The target was 60S ribosome subunit biogenesis protein NIP7.

Target sequence: MRELTESETRVLFEKLSKYIGRNITDLIDRPDEPFCFRLQKDRVYYVSEKLAKLASNVSRDNLLSLGVCMGKFTKSGKFNLHITALDILAQYALWLKPSGEMSYLYGNHVLKAHIQKMSEDCPQHQGVIICSANDQPMGFAVSARAAVECKTLEPTAIVGYHQADLGEYLRGEETLA

Starting binder: MSKLTEEERYQGVTRESKSGLTFLIFPDDEEAGLLITSEGVIKFEDMTEEQKEEYRELLEELQ

Predicted starting complex, target first:
């Protein structure tokens, strides 16, 4: 594993800040101990600085025990989030009614009719975590409208653009977010 | 000068200074800004005064 370049860090942080904005600083400057991002092949891991030093030669297979896989860089240089990053990026959320859960897991966008509840202050084009009616994290999306606007939308209006979901991960698909 | 959308103001934008420094900027919170380097990420309070000056120039352009 190695440190990210300036260009890789820029791309990573642009993606992360879509979900947590200025709270991205808190990922690095944690009250318990400093954390960092490290690259192993095409995948980025969020790990403590102490463990990263000790595990400088750790194989990819052992990185899951030392940190959280955030996602991977594509061949085009974009960064795709993996479902394993859900808990770290859970600042804004949208909870689905049971009737919308399967549609979302098959890759469809979130409709107004699917909303059980949504973070009240969620702005438009914000990265959000999609949760089931039972408060179980299911994936990532990007809000199509601010939460306050969603109250007046028609039932078939898109309110969240699908990015990645747990069904894709469980089916072994590598094309996550 | 282009104006930022509400989304860009909220989520932050990356900009490169004239000297080639890369910043992640949150226009409504000057002290939330980050300097992105090959050696890591530097918080606003840890930037040098010269780096802060370049950052503030970019911030003013985004207002």
């Amino acid at each position: 594993m190695r440190e990210l370049t300036e260009s890789e860090t820029r791309v990573l942080f642009e993606k992360l800040s879509k979900y947590i904005g200025r709270n991205i600083t808190d990922l690095i400057d944690r009250p318990d101990e400093p954390f960092c991002f490290r690259l192993q092949k095409d995948r980025v891991y969020y790990v403590s600085e102490k463990l990263a030093k000790l595990a400088s030669n750790v194989s990819r297979d052992n990185l899951l025990s030392l940190g959280v896989c955030m996602g991977k860089f594509t061949k085009s240089g974009k960064f795709n989030l993996h479902i394993t990053a859900l808990d770290i990026l859970a600042q804004y959320a949208l909870w689905l009614k049971p009737s919308g859960e399967m549609s979302y897991l098959y890759g469809n966008h979130v409709l107004k009719a699917h909303i059980q509840k949504m973070s009240e202050d969620c702005p438009q084009h914000q990265g959000v975590i999609i949760c089931s009616a039972n408060d179980q994290p299911m994936g990532f999306a990007v809000s199509a409208r601010a939460a306050v606007e969603c109250k007046t939308l028609e039932p078939t209006a898109i309110v969240g653009y699908h990015q990645a979901d747990l069904g894709e991960y469980l089916r072994g698909e590598e094309t996550l977010a | 000068m282009s104006k930022l959308t509400e989304e860009e103001r909220y989520q932050g934008v990356t900009r490169e200074s004239k000297s080639g420094l890369t910043f992640l900027i949150f226009p409504d919170d000057e002290e939330a800004g980050l300097l992105i380097t090959s050696e890591g990420v530097i918080k606003f309070e840890d930037m040098t005064e010269e780096q802060k000056e370049e950052y503030r120039e970019l911030l003013e352009e985004l207002q």

All structures and binding effects described here were computed, and none was measured.

## Candidate 1

L24W/K43N replaced a strand leucine resting on target Phe13 and a lysine salt-bridged to target Asp29. My guess from the predictions is that the pair weakened binding. Trp24 also reached target Arg10 and Glu14, but Asn43 only grazed Asp29, and binder Thr14 lost its hold on Glu14. Those losses may have outweighed the gains. The starting binder remained the working design.

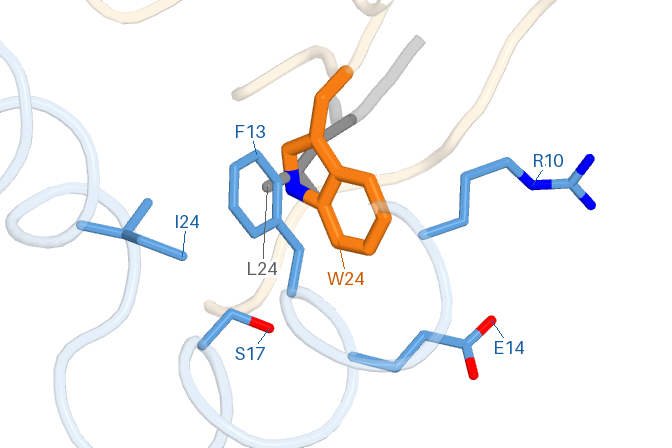
L24W near target Arg10, Phe13 and Glu14, with the old side chain gray, the new one orange and target residues blue. These views use one predicted model apiece and draw its polar contacts as dashes; the text goes by what most predictions agree on, which may be fewer bonds.

## Candidate 2

Y10H changed a first-helix tyrosine that lay against target Pro123. It made a tighter predicted binder and became the working design. His10 packed against target Tyr92 and hydrogen-bonded to it, so the smaller ring may have fitted this spot better.

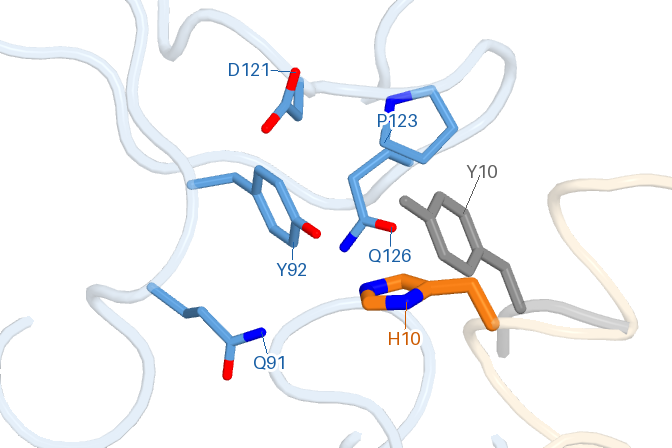
Y10H near target Tyr92 and Pro123.

## Candidate 3

H10E/T14R replaced that histidine and a strand threonine hydrogen-bonded to target Arg10 and Glu14. The predicted effect was much weaker binding, and the pair was dropped. No reliable bound arrangement emerged. A long, positive side chain beside target Arg10 could have been responsible, as could the new charge at binder position 10.

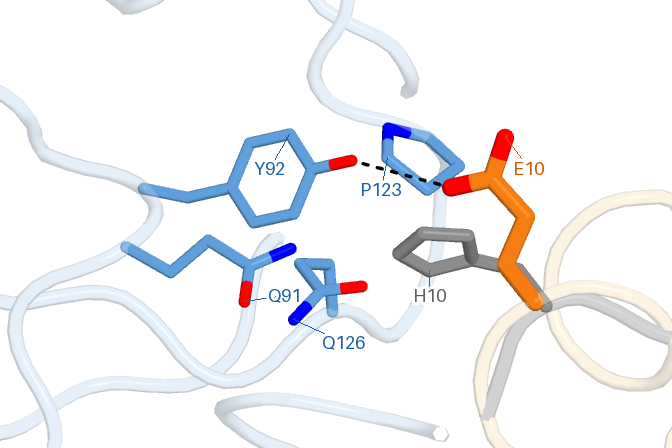
H10E near target Tyr92 and Pro123.

## Candidate 4

F26L/K43E altered a loop phenylalanine lying over target Gly21 and Arg22, along with the lysine paired with target Asp29. The modelling suggested that this greatly weakened binding, so neither was kept. The binder could not be placed with confidence. Losing the flat ring and facing Asp29 with a like charge were both plausible causes.

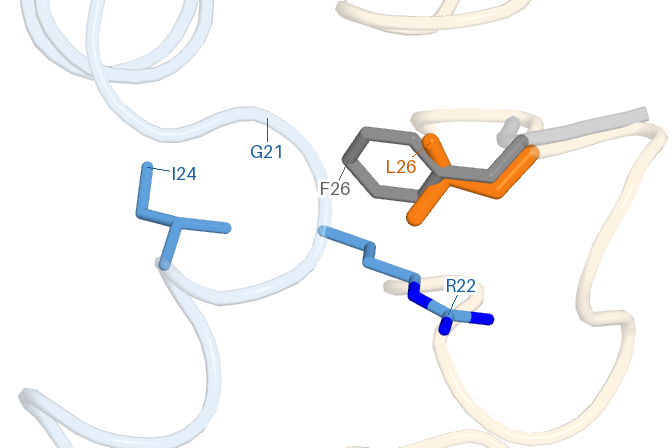
F26L overlaid on the working design's pose, near target Gly21, Arg22 and Ile24.

## Candidate 5

T22L/I36V changed two strand residues: Thr22 hydrogen-bonded to target Glu6 and touched Arg10, while Ile36 covered target Glu6, Thr9 and Arg10. The result was a far looser predicted binder, which was discarded. Its placement was uncertain, but leucine has no hydroxyl and valine is shorter, so both replacements may have loosened the grip on this helix.

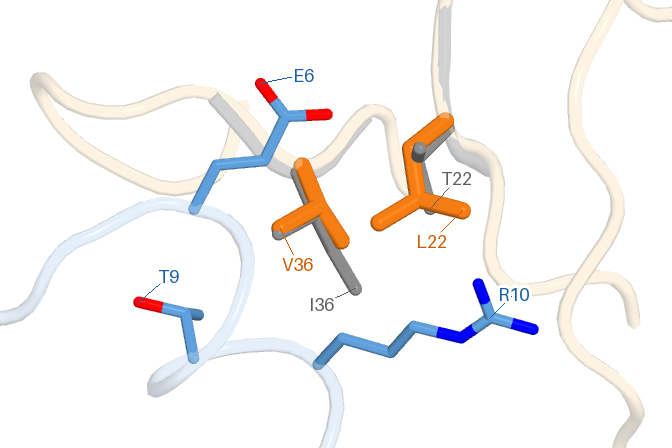
I36V and T22L near target Glu6, Thr9 and Arg10.

## Candidate 6

F26Y/E39K replaced the ring over target Gly21 and Arg22 and a loop glutamate with no lasting target contact. Predicted binding became weaker, and the working design stood. Tyr26 kept the packing and added hydrogen bonds to target Ser17 and the Gly21 backbone, while Lys39 brushed target Glu3. These contacts did not explain the decline.

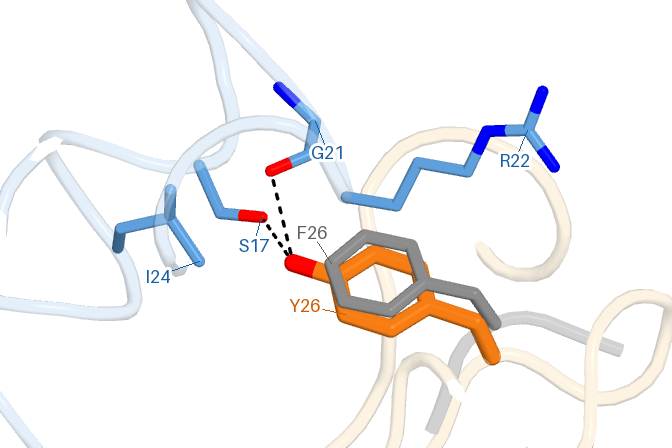
F26Y near target Ser17, Gly21 and Arg22.

## Candidate 7

Q11F/K18P changed a loop lysine with no persistent target contact and a first-helix glutamine. Gln11 touched target Lys18 and hydrogen-bonded to Gln126, the His125 backbone and, through a backbone bond, Ser17. My reading of the predictions is that the pair weakened binding; it was set aside. Phe11 kept the Ser17 and Lys18 contacts but merely packed against His125 and Gln126. The lost hydrogen bonds probably mattered, although Pro18, still off the interface, could have strained its loop.

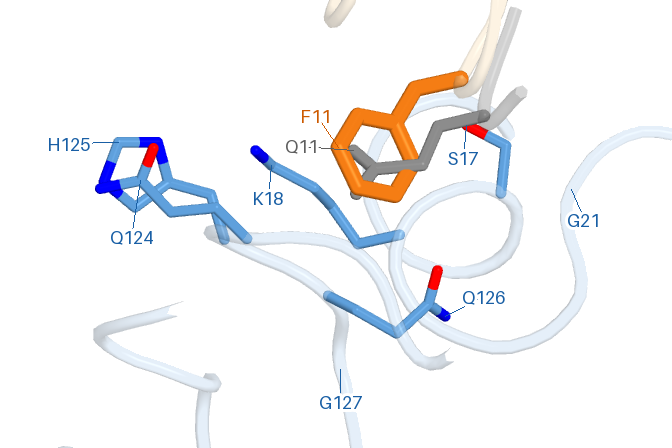
Q11F near target Ser17, Lys18, His125 and Gln126.

## Candidate 8

D29E/I36Y lengthened a loop aspartate salt-bridged to target Arg22 and enlarged the isoleucine on target Glu6, Thr9 and Arg10. This made a much looser binder in the predictions and was not retained. Glu29 preserved the bridge, and Tyr36 added target Phe13. However, binder Thr14 stopped packing against Arg10 and Glu14, and binder Thr22 lost its bond to Glu6, suggesting that the bulky ring displaced its neighbours.

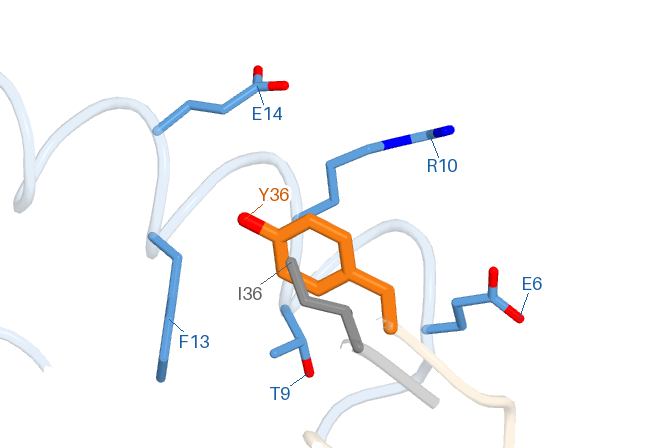
I36Y near target Glu6, Thr9, Arg10 and Phe13.

## Candidate 9

L24I/T37F replaced the leucine on target Phe13 and a strand threonine that grazed target Glu6. The expected effect was weaker binding, so both were left behind. Ile24 still met Phe13 and Phe37 still only skimmed Glu6, leaving no clear cause in the contacts.

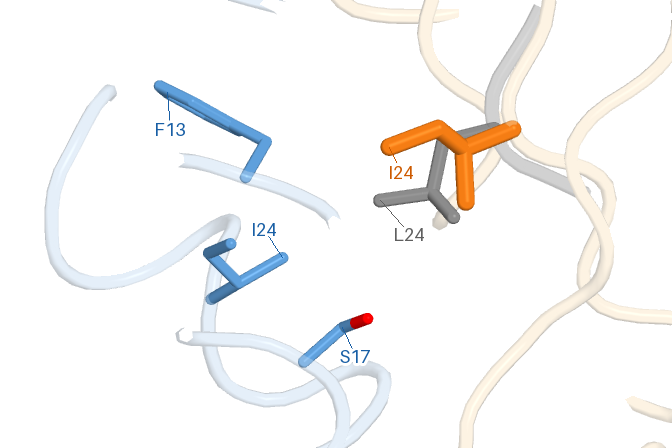
L24I near target Phe13, Ser17 and Ile24.

## Candidate 10

E7R reversed the charge of a first-helix glutamate that packed against target His125 and hydrogen-bonded to it. The modelling indicated that this weakened binding, and Glu7 stayed. Arg7 kept the packing without the bond. A long, positive side chain may have suited the histidine less well than an acid.

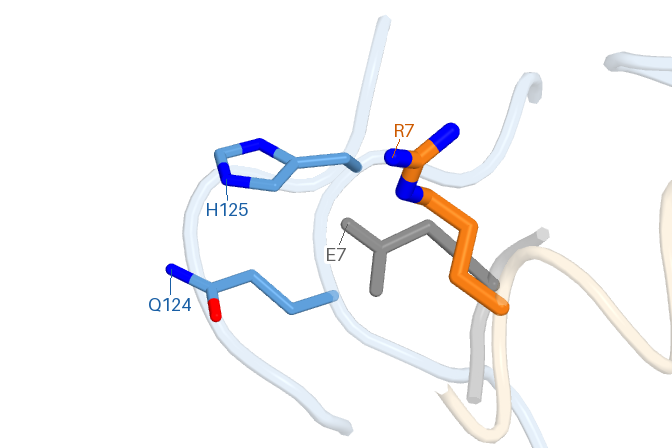
E7R near target Gln124 and His125.

## Candidate 11

E7D/H10L shortened that glutamate and replaced the histidine bonded to target Tyr92. The pair made a tighter predicted binder and became the working design. Asp7 packed against target His125, and Leu10 against target Pro123. Both hydrogen bonds were gone, so neither appeared essential. Leucine's nonpolar fit against proline may have helped, but the two replacements were not tested separately.

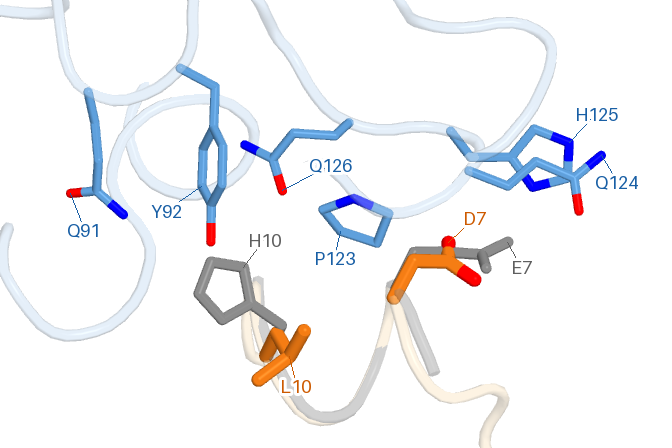
H10L and E7D near target Tyr92, Pro123 and His125.

## Candidate 12

L24F/F26R changed the leucine on target Phe13 and the ring now covering target Gly21, Arg22 and Ile24. Computed binding became much weaker, and the pair was rejected. No dependable complex was obtained. Arginine could have been repelled by target Arg22, while Phe24 could have crowded Phe13.

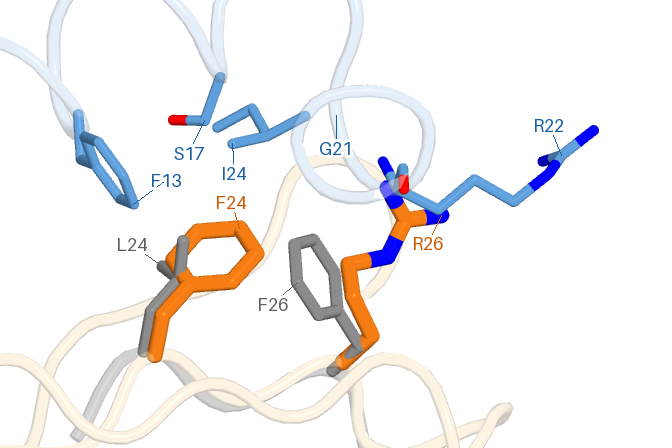
F26R and L24F near target Phe13, Gly21, Arg22 and Ile24.

## Candidate 13

D29L/A32P replaced two loop residues touching target Arg22, the aspartate also forming a salt bridge. My guess from the modelling is that this weakened binding greatly; it was not carried forward. Leu29 kept only the packing, Pro32 lost contact, and binder Ile36 left target Arg10. Binder Glu31 formed its own bridge to Arg22, apparently too little to offset the lost acid or an altered loop shape.

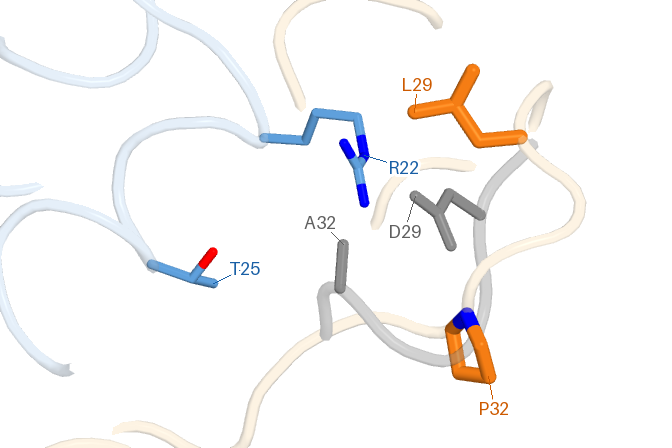
D29L and A32P near target Arg22 and Thr25.

## Candidate 14

F26V alone changed the ring over target Gly21, Arg22 and Ile24. It gave a far looser predicted binder, so Phe26 stayed. The model found no convincing placement. Glycine leaves the target backbone exposed, and a short, branched valine probably could not cover it as a flat ring did.

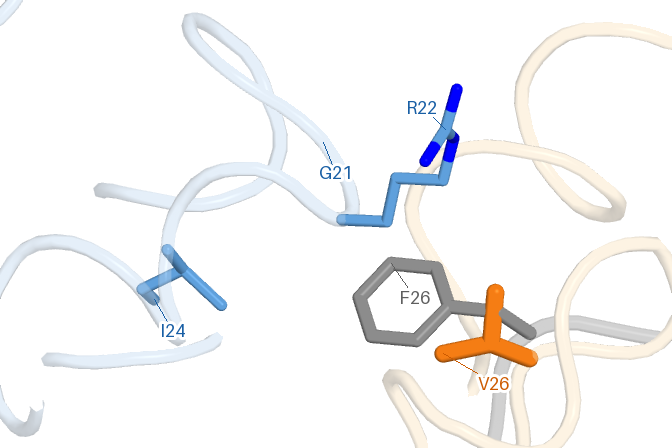
F26V overlaid on the working design's pose, near target Gly21, Arg22 and Ile24.

## Candidate 15

F26E put an acid in place of the same ring on target Gly21, Arg22 and Ile24. The predicted effect was much weaker binding, and it was discarded. Again the bound position was unresolved. Any attraction to Arg22 seemingly could not replace the aromatic packing.

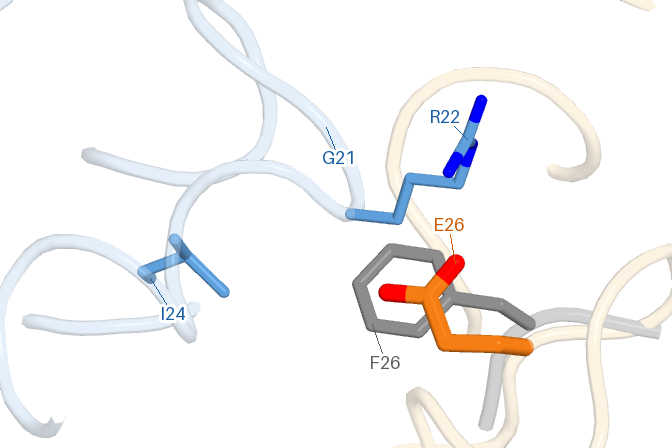
F26E overlaid on the working design's pose, near target Gly21, Arg22 and Ile24.

## Candidate 16

T5S/E57K changed a loop threonine and a second-helix glutamate, neither in steady contact with the target. The predictions suggested that this strengthened binding, and it became the working design. Both new residues stayed off the interface. Binder Glu6 gained contact with target Pro123, while binder Leu24 left target Phe13. The benefit was presumably indirect, and the contacts did not establish its cause.

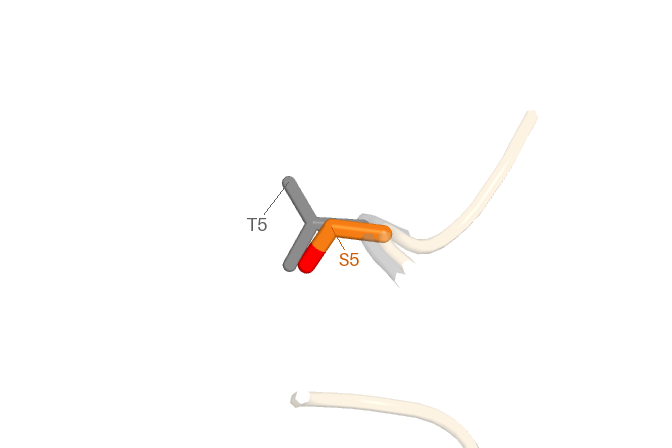
T5S, with no target residue near enough to be drawn.

## Candidate 17

L34G removed a strand side chain that packed against target Phe13 and Thr25. It made a much looser predicted binder and was dropped. Gly34 had no lasting contact, and new interactions elsewhere, including a salt bridge from binder Lys43 to target Asp26, did not compensate. Glycine probably left a hole beside Phe13 and may also have destabilized the strand.

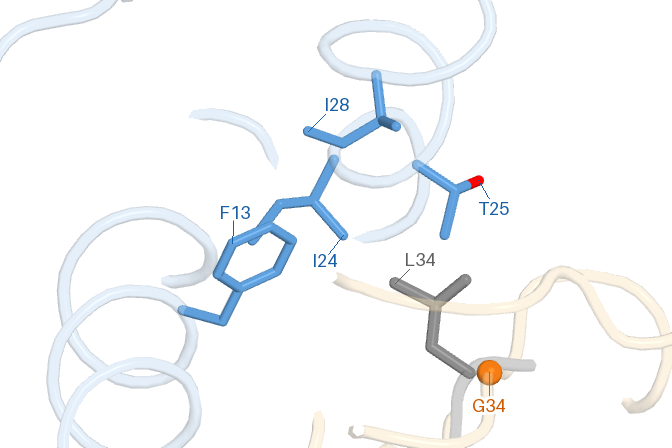
L34G near target Phe13, Ile24, Thr25 and Ile28.

## The final design and what the predictions favor

Candidate 16 was the best overall, carrying T5S/E7D/Y10L/E57K. Its modelled interface was confident, and its predicted binding was far stronger than the starting binder's.

Final binder: MSKLSEDERLQGVTRESKSGLTFLIFPDDEEAGLLITSEGVIKFEDMTEEQKEEYRKLLEELQ

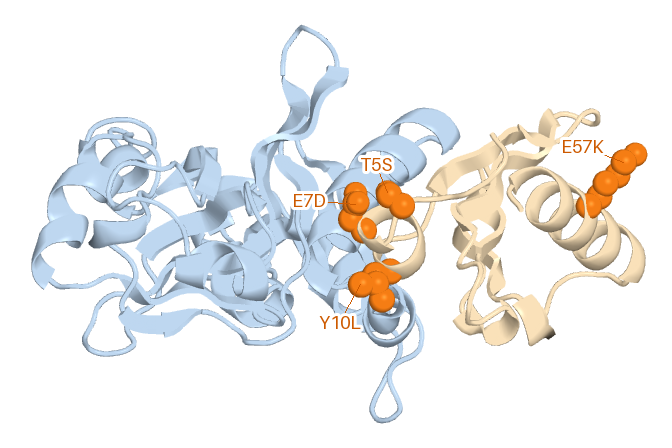
The final complex, with the target pale blue, the binder pale orange and side chains differing from the start as orange spheres.

Single replacements gave the clearest guidance: the predictions favored phenylalanine at binder position 26, over target Gly21 and Arg22, and leucine at 34, against target Phe13 and Thr25. Binder Val41 also covered Phe13 but was never varied.

Paired replacements suggested, less firmly, keeping binder Thr14, Thr22 and Ile36 along the target's first helix, Gln11 for its hydrogen bonds, Asp29 and Ala32 beside target Arg22, and Lys43 opposite target Asp29. Near target Pro123 and His125, the favored combination was binder Leu10 with Asp7.

The predictions argued against valine or glutamate at binder position 26, glycine at 34 and arginine at 7. Larger aromatics at 24 or 36 also warranted caution, since they appeared only in candidates with weaker predicted binding, even where they added contacts.